# Antibody loops against YajC

The target was YajC from Gemmatimonadota, an accessory subunit of the Sec protein translocon. The site covered the end of a helix, a lysine-bearing loop, neighbouring strands and the C-terminal tail.

Target sequence, possibly a single domain: MLFGGLFAIFYFLLIRPQKKQQKAHDQMVKSLTKGDEIVTVGGVVGNVIHLTEDRITIKTAGDTRIEIDRAKIGRRLSGGD

Starting antibody Fv: VH: DVQLQESGPGLVKPSQSLSLTCTVTGYSISRIGNWNWIRQFPGNKLEWMGYILDEEDTEYNPSLKSRISITRDTSKNQFFLQLNSVTTEDTATYYCAILQGPFHYWGQGTLVTVSA VL: DIVLTQSPTIMSVSPGEKVTLTCSASSSIRDNGLYWYQQKPGSSPKVWIYSTSNLASGVPARFSGSGSGTSYSLTISSMEAEDAASYFCLQISNDPYTFGGGTKLELK

The two are predicted to dock like this:
Amino acid sequence: MLFGGLFAIFYFLLIRPQKKQQKAHDQMVKSLTKGDEIVTVGGVVGNVIHLTEDRITIKTAGDTRIEIDRAKIGRRLSGGD
Amino acid sequence: DVQLQESGPGLVKPSQSLSLTCTVTGYSISRIGNWNWIRQFPGNKLEWMGYILDEEDTEYNPSLKSRISITRDTSKNQFFLQLNSVTTEDTATYYCAILQGPFHYWGQGTLVTVSA
Amino acid sequence: DIVLTQSPTIMSVSPGEKVTLTCSASSSIRDNGLYWYQQKPGSSPKVWIYSTSNLASGVPARFSGSGSGTSYSLTISSMEAEDAASYFCLQISNDPYTFGGGTKLELK
Repeated sequence: MLFGGLFAIFYFLLIRPQKKQQKAHDQMVKSLTKGDEIVTVGGVVGNVIHLTEDRITIKTAGDTRIEIDRAKIGRRLSGGD
Repeated sequence: DVQLQESGPGLVKPSQSLSLTCTVTGYSISRIGNWNWIRQFPGNKLEWMGYILDEEDTEYNPSLKSRISITRDTSKNQFFLQLNSVTTEDTATYYCAILQGPFHYWGQGTLVTVSA
Repeated sequence: DIVLTQSPTIMSVSPGEKVTLTCSASSSIRDNGLYWYQQKPGSSPKVWIYSTSNLASGVPARFSGSGSGTSYSLTISSMEAEDAASYFCLQISNDPYTFGGGTKLELK
């Protein structure tokens, strides 16, 4: 009983920070607009040129258009670089 | 800091073309960005006219689509508005702006009057 | 096109009063693409609140923004004289980008 309670408490402490990070990431993805530079989960860098409900199209350094699932957006890079 | 400055004639006759230049400093427009023209009518109503991201990705307000063109010259770090067949209804203050994420910078605006 | 409706067109408020400005969209704005601008006479519009609820740099903490779907608001917790201006909402989530008609906020 005591060990089961301790493991449940540790699980809860580990899960809670992940949900906060997921919420922050969801807010960032929702705030993306045309022109924003992003990095995908797989490490591809490009600028947003089109957005739909489920997909974001980016243009890479070689002028290649890549359609990315919204779930695979990693982070937004700061503008000006 | 990014700065935008509109320039062009302040007076245009009806049926002619309105041409404006936006000069950008502090940021290279050869990078893909969300570069816009916006106008504000007497009475303060604002209208989005269009944007250019790059030469392949340009969108216009459907109400203007038959007579508007937005282009850029990356060697001069400038982008341009052309509005054809103007009428007195096109009298407004014209702004260029970047509208991108939290970065919304507008120029000072330039008044263009359309009158005979 | 998403039509943004701001009412009232003019609002007069005494110093220290709470102010709520509204922006209603004709269809849902799916992302945090709703922005608020402040404009004073003789100046270009300045972004005041971006992505529905984030204050732009230099904006006093008495301002806040909220909303989702078709209903958005800008709130001033305690009206000050410098807050008298016109306020416009803008959506850039869907093409064409559209502005609200504006609310002129006056000090009583």

Residues were numbered sequentially along each chain, without an antibody numbering scheme. Every structure and every verdict on binding came from prediction, and none was measured.

At the start, heavy Asp54, Glu56 and Asp57 formed salt bridges with target Lys59, the last two also with Arg65. Heavy Asn34, Tyr51 and Leu53 and light Asp95 surrounded target Lys34. Each design was compared with the baseline, the best design up to that point.

## The heavy loops around target Lys34

Design 1 swapped heavy asparagine 34 to leucine, leucine 53 to phenylalanine and glycine 101 to proline, plus light asparagine 32 to proline. In summary, it was a large predicted setback. No reliable pose emerged. Heavy Asn34 and Gly101 had hydrogen-bonded to target Lys34 and Thr33, and the loss of a polar side chain and a backbone NH may have mattered.

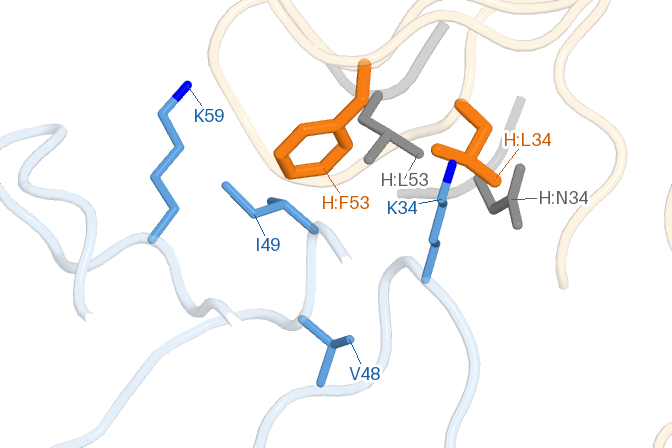
Heavy leucine 53 to phenylalanine and asparagine 34 to leucine with target Lys34, Val48, Ile49 and Lys59; old side chains are gray, new ones orange and target residues blue. Here and below, any dashes link polar atoms that lie close in one sampled model; the text counts only contacts that most of the models share.

Design 2 swapped heavy arginine 31 to lysine, leucine 53 to methionine and leucine 99 to glycine, plus light isoleucine 92 to methionine. This variant was predicted to bind far less strongly. Heavy Leu53 had rested against target Lys34 and Ile49, and light Ile92 against Thr33. Flexible methionines might have fitted less snugly, but the model was too uncertain to tell.

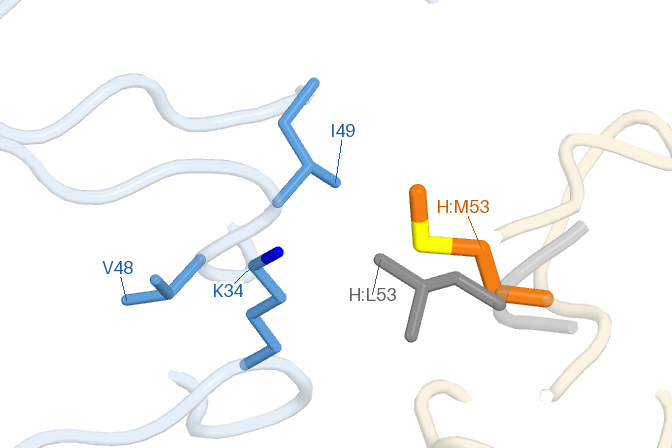
Heavy leucine 53 to methionine, laid onto the earlier pose, with target Lys34, Val48 and Ile49.

## CDR-L1 and the target helix

Design 3 swapped heavy isoleucine 32 to serine, plus light asparagine 32 to methionine, glycine 33 to leucine and tyrosine 97 to arginine. It was predicted to outperform the baseline and replaced it.

The pose shifted. Light Met32 lay along target Gln27, Lys30 and Ser31, where asparagine had only grazed Lys30, and light Leu33 added contact with Ser31 and Thr33. Heavy Ser32 gave up isoleucine's contact with target Lys59 but hydrogen-bonded to the Gly35 backbone, as did the backbone of heavy Gly33. Light Arg97 made no lasting contact, and light Asp31 lost its salt bridge to target Arg70. Nonpolar cover over the helix end plausibly helped, though no swap was isolated.

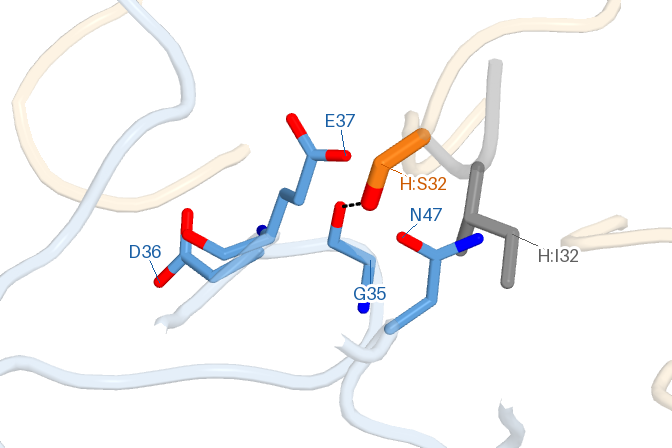
Heavy isoleucine 32 to serine, the old binder laid onto the new pose, with target Gly35, Asp36, Glu37 and Asn47.

Design 4 swapped heavy glutamate 56 to tryptophan and light leucine 33 to aspartate. The expected effect on affinity was severely detrimental. No dependable pose remained. Tryptophan could not replace the salt bridges to target Lys59 and Arg65, although it removed a like charge near target Asp63. Aspartate also put a charge where leucine had covered target Ser31 and Thr33.

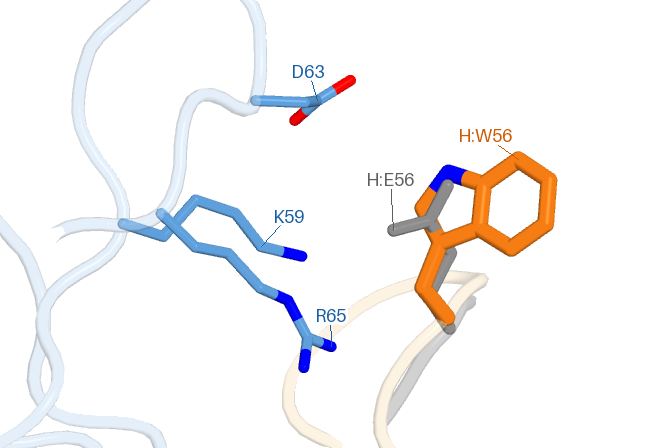
Heavy glutamate 56 to tryptophan with target Lys59, Asp63 and Arg65.

Design 5 swapped heavy serine 32 to asparagine, proline 102 to arginine and phenylalanine 103 to proline, plus light methionine 32 to serine. The modelled hold on the target was much looser. Heavy Asn32 lacked serine's bond to target Gly35, and heavy Pro103 only skimmed Gly79, where phenylalanine had rested. Heavy Arg102 approached the like-charged target Arg76. Light Ser32 bonded to the target Lys30 backbone but no longer reached Gln27.

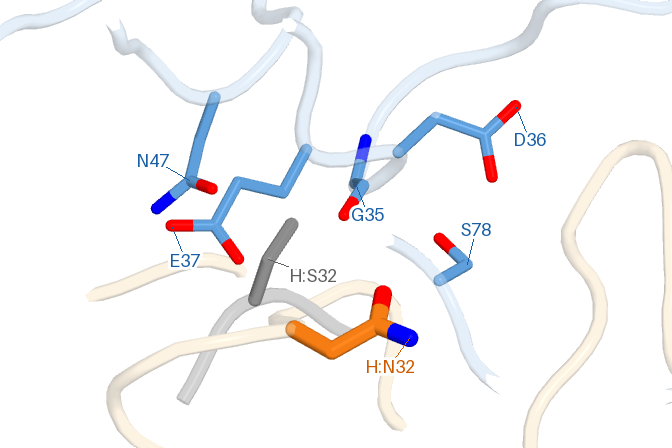
Heavy serine 32 to asparagine with target Gly35, Asp36, Glu37, Asn47 and Ser78.

## CDR-H2 and CDR-H3

Design 6 swapped heavy leucine 53 to alanine and phenylalanine 103 to isoleucine. Overall, the prediction was a major setback. The binder had no trustworthy placement. Alanine was probably too short to span target Lys34 and Ile49 as leucine had, and the ring against target Gly79 was gone too.

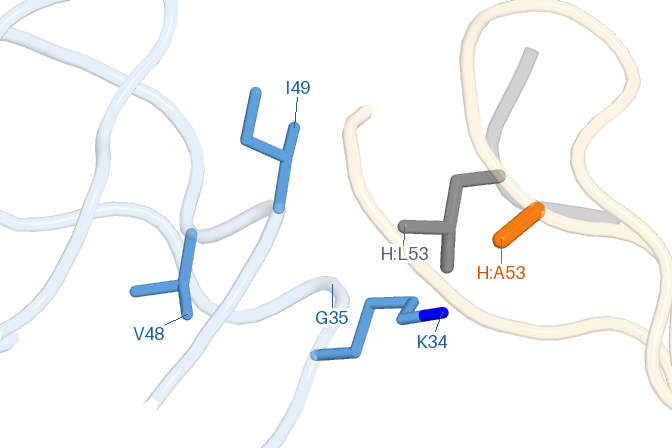
Heavy leucine 53 to alanine with target Lys34, Gly35, Val48 and Ile49.

Design 7 swapped heavy tyrosine 51 to phenylalanine and glycine 101 to tyrosine. This variant was expected to bind more strongly, and it became the baseline. Heavy Phe51 still lay against target Lys34, without the hydroxyl's hydrogen bond. Heavy Tyr101 traded glycine's backbone bond to target Thr33 for contact with Ser31 and Arg76. That added surface may have outweighed the lost bonds, including heavy Ser32's to target Gly35.

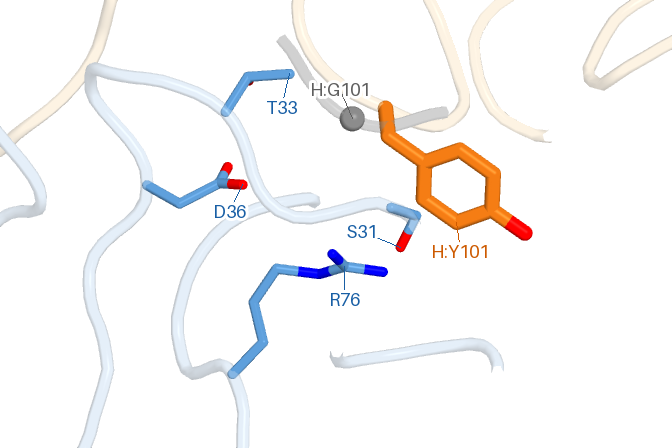
Heavy glycine 101 to tyrosine with target Ser31, Thr33, Asp36 and Arg76.

## CDR-H1, CDR-L1 and the target backbone

Design 8 swapped heavy glycine 33 to arginine, plus light arginine 30 to tyrosine, methionine 32 to glycine and leucine 33 to proline. It was computed to fall far short of the baseline. Light Arg30's hydrogen bonds to the backbone of target Lys30 and Leu32 vanished, along with most light-chain cover of the helix. Heavy position 33 lost its backbone bond to target Gly35.

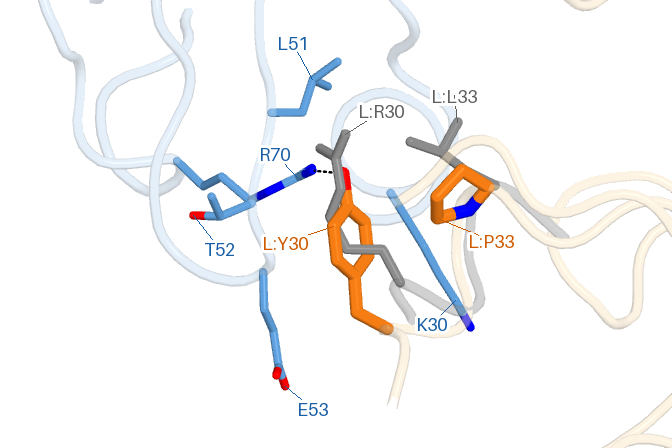
Light arginine 30 to tyrosine and leucine 33 to proline, the old binder laid onto the new pose, with target Lys30, Leu51, Thr52, Glu53 and Arg70.

Design 9 swapped heavy serine 32 to isoleucine, phenylalanine 51 to tyrosine and tyrosine 101 to glycine, plus light leucine 33 to glycine. Predicted affinity suffered greatly. These reversions restored starting contacts with target Thr33, Lys34, Asn47 and Lys59. They evidently did not make up for the lost cover of target Ser31 and Arg76, or for the backbone bonds lost by heavy Arg31 to target Asn47 and heavy Gly33 to target Gly35.

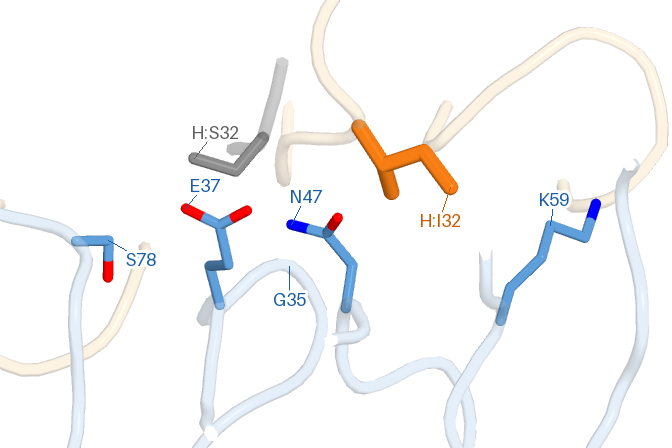
Heavy serine 32 to isoleucine with target Gly35, Glu37, Asn47, Lys59 and Ser78.

Design 10 swapped heavy serine 32 to tyrosine and glycine 33 to glutamine. The predicted hold became far looser. Tyrosine reached target Asn47 and Lys59, where serine had made only glancing contacts, but heavy Arg31, Gln33 and Gln100 lost their hydrogen bonds to target Asn47 or Gly35. Larger side chains may have kept CDR-H1 from settling against the strands.

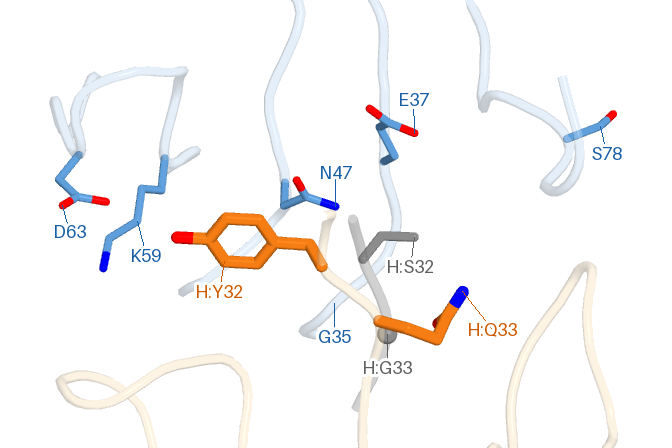
Heavy serine 32 to tyrosine and glycine 33 to glutamine with target Gly35, Glu37, Asn47, Lys59, Asp63 and Ser78.

## The target lysines and their neighbours

Design 11 swapped heavy asparagine 34 to valine, phenylalanine 51 to histidine and aspartate 54 to asparagine, plus light arginine 30 to histidine. In sum, it was a severe predicted setback. No credible pose was found. Valine could not repeat asparagine's side-chain bond to target Lys34, and neutral heavy Asn54 could not form a salt bridge with Lys59, but the cause stayed unresolved.

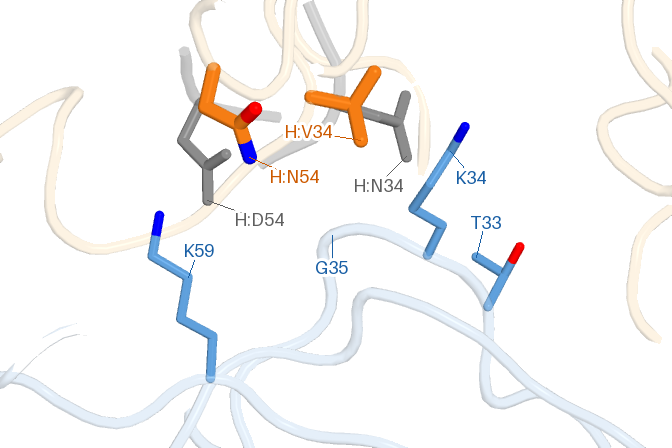
Heavy asparagine 34 to valine and aspartate 54 to asparagine with target Thr33, Lys34, Gly35 and Lys59.

Design 12 swapped heavy asparagine 34 to serine and proline 102 to arginine. This variant was predicted to bind more strongly and was carried forward. Serine gave up the bond to the target Lys34 backbone, and heavy Gln100 moved over from target Gly35 to take it. Neither residue at heavy 102 held a steady contact, so the contacts did not readily explain the gain. The same arginine had been part of design 5, with the opposite outcome.

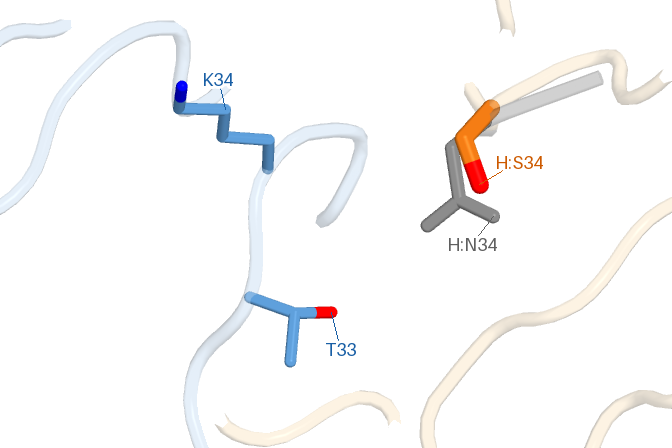
Heavy asparagine 34 to serine with target Thr33 and Lys34.

Design 13 swapped heavy glutamate 59 to aspartate and light arginine 30 to lysine. It roughly matched the baseline in prediction and was not kept. The shorter acid preserved the salt bridge to target Lys34. Light Lys30 lost arginine's backbone bonds and sat near target Arg70, apparently at little net cost.

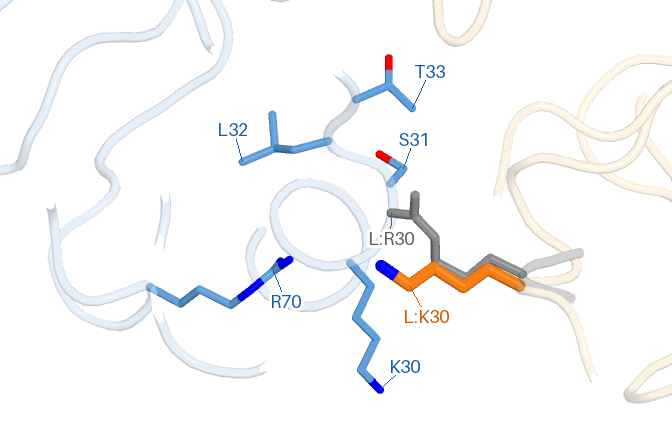
Light arginine 30 to lysine with target Lys30, Ser31, Leu32, Thr33 and Arg70.

Design 14 swapped heavy phenylalanine 51 to methionine and tyrosine 101 to threonine. The expected effect on affinity was detrimental. Methionine still touched target Lys34. Threonine bonded to the target Ser31 backbone but lacked the ring's contact with Arg76, suggesting that surface mattered more here than a hydrogen bond. Heavy Arg31 also lost its salt bridge to target Glu37 and its bond to Asn47.

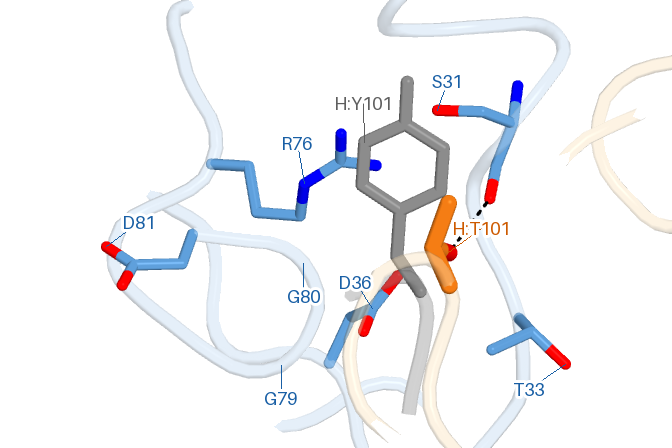
Heavy tyrosine 101 to threonine with target Ser31, Thr33, Asp36, Arg76 and Gly79 to Asp81.

## The edges of the site

Design 15 swapped heavy arginine 31 to leucine and arginine 102 to glutamate. The computed hold was much looser. Leucine kept neither the salt bridge to target Glu37 nor the bond to Asn47, and glutamate merely brushed target Ser78. Light Leu33 and Ile92 also came off target Thr33.

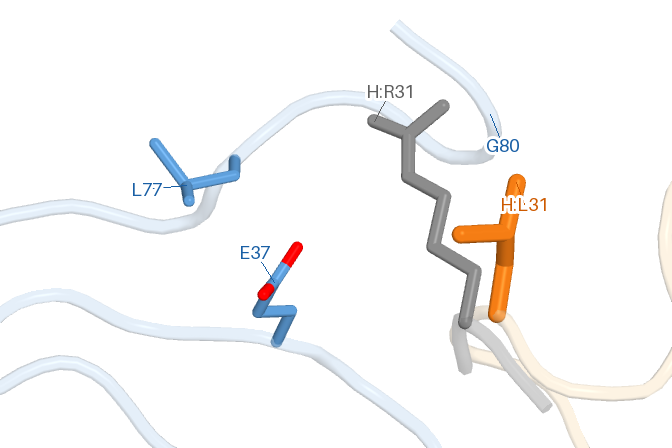
Heavy arginine 31 to leucine with target Glu37, Leu77 and Gly80.

Design 16 swapped heavy glycine 33 to arginine and light methionine 32 to leucine. On balance, it was a predicted setback. Both positions kept their contacts, with target Gly35 and with Gln27 and Ser31 respectively. The cost may have been indirect: heavy Ser32 took over target Glu37 and Asn47 from heavy Arg31, and heavy Gln100 lost its bond to target Lys34.

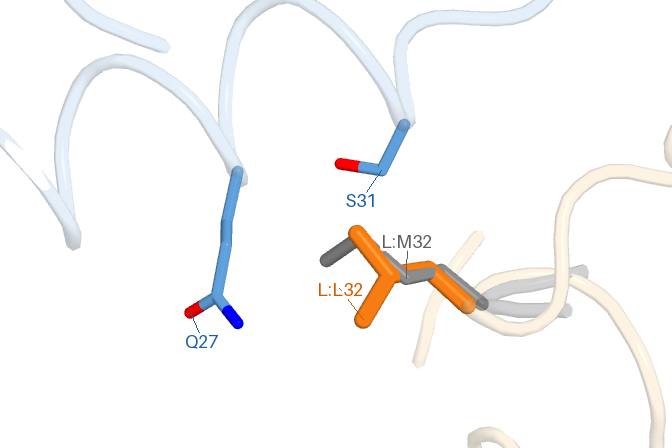
Light methionine 32 to leucine with target Gln27 and Ser31.

Design 17 swapped heavy phenylalanine 103 to aspartate and light aspartate 95 to valine. This variant was expected to bind less strongly. Aspartate hardly reached target Gly79, and valine touched target Lys34 without pairing with its charge. New light-chain hydrogen bonds to target Thr33 apparently did not compensate, and heavy Arg31 again lost its partners.

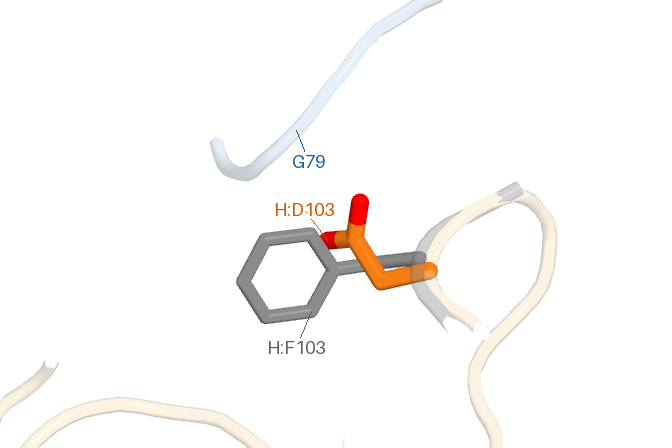
Heavy phenylalanine 103 to aspartate with target Gly79.

Design 18 swapped heavy phenylalanine 51 to tyrosine and tyrosine 101 to threonine, plus light methionine 32 to leucine and leucine 33 to glycine. It was predicted to underperform the baseline by a wide margin. Heavy Tyr51 regained no hydrogen bond. Heavy Thr101 bonded to target Ser31 and Asp36, but the shortened light loop side chains left Gln27 and Thr33, and heavy Arg31 disengaged. Once more, polar contacts seemed a poor exchange for lost cover.

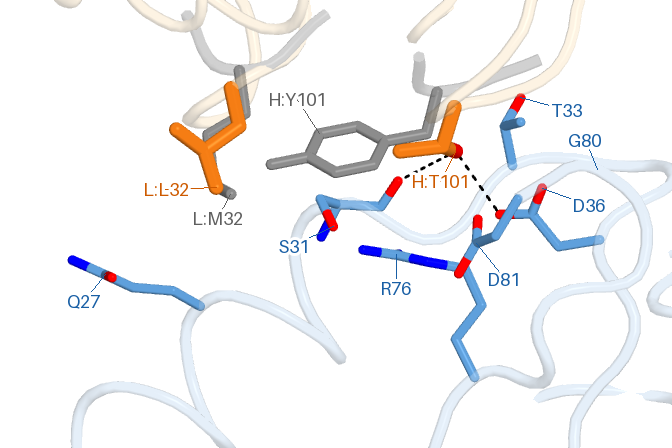
Heavy tyrosine 101 to threonine and light methionine 32 to leucine with target Gln27, Ser31, Thr33, Asp36, Arg76, Gly80 and Asp81.

## The whole interface

Design 12 was the best overall, with a confidently modelled interface and far stronger predicted binding than the start. It carried new heavy Ser32, Ser34, Phe51, Tyr101 and Arg102, and light Met32, Leu33 and Arg97.

Final sequence: VH: DVQLQESGPGLVKPSQSLSLTCTVTGYSISRSGSWNWIRQFPGNKLEWMGFILDEEDTEYNPSLKSRISITRDTSKNQFFLQLNSVTTEDTATYYCAILQYRFHYWGQGTLVTVSA VL: DIVLTQSPTIMSVSPGEKVTLTCSASSSIRDMLLYWYQQKPGSSPKVWIYSTSNLASGVPARFSGSGSGTSYSLTISSMEAEDAASYFCLQISNDPRTFGGGTKLELK

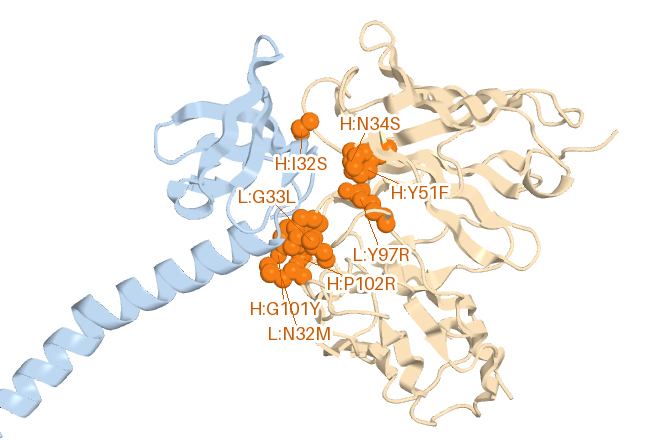
The final complex, target pale blue and binder pale orange, with side chains that differ from the start as orange spheres.

Because swaps came in groups, the preferences at single positions remained inferences. The predictions favored acids at heavy 54, 56 and 57 facing target Lys59 and Arg65, and arginine at heavy 31 facing Glu37. Target Lys34 was best served by acids at heavy 59 and light 95 for its charge, with heavy Phe51 and Leu53 along its aliphatic stem.

They also favored small residues at heavy 32 to 34, with heavy Gly33 and Gln100 bonding to the target backbone. Sizeable nonpolar or aromatic side chains at light 32, 33 and 92 and heavy 101 and 103 covered the target's helix end, Thr33, Arg76 and Gly79. The changes to avoid were crowding CDR-H1, removing the paired charges, replacing heavy Leu53, and trading that cover for small or polar side chains.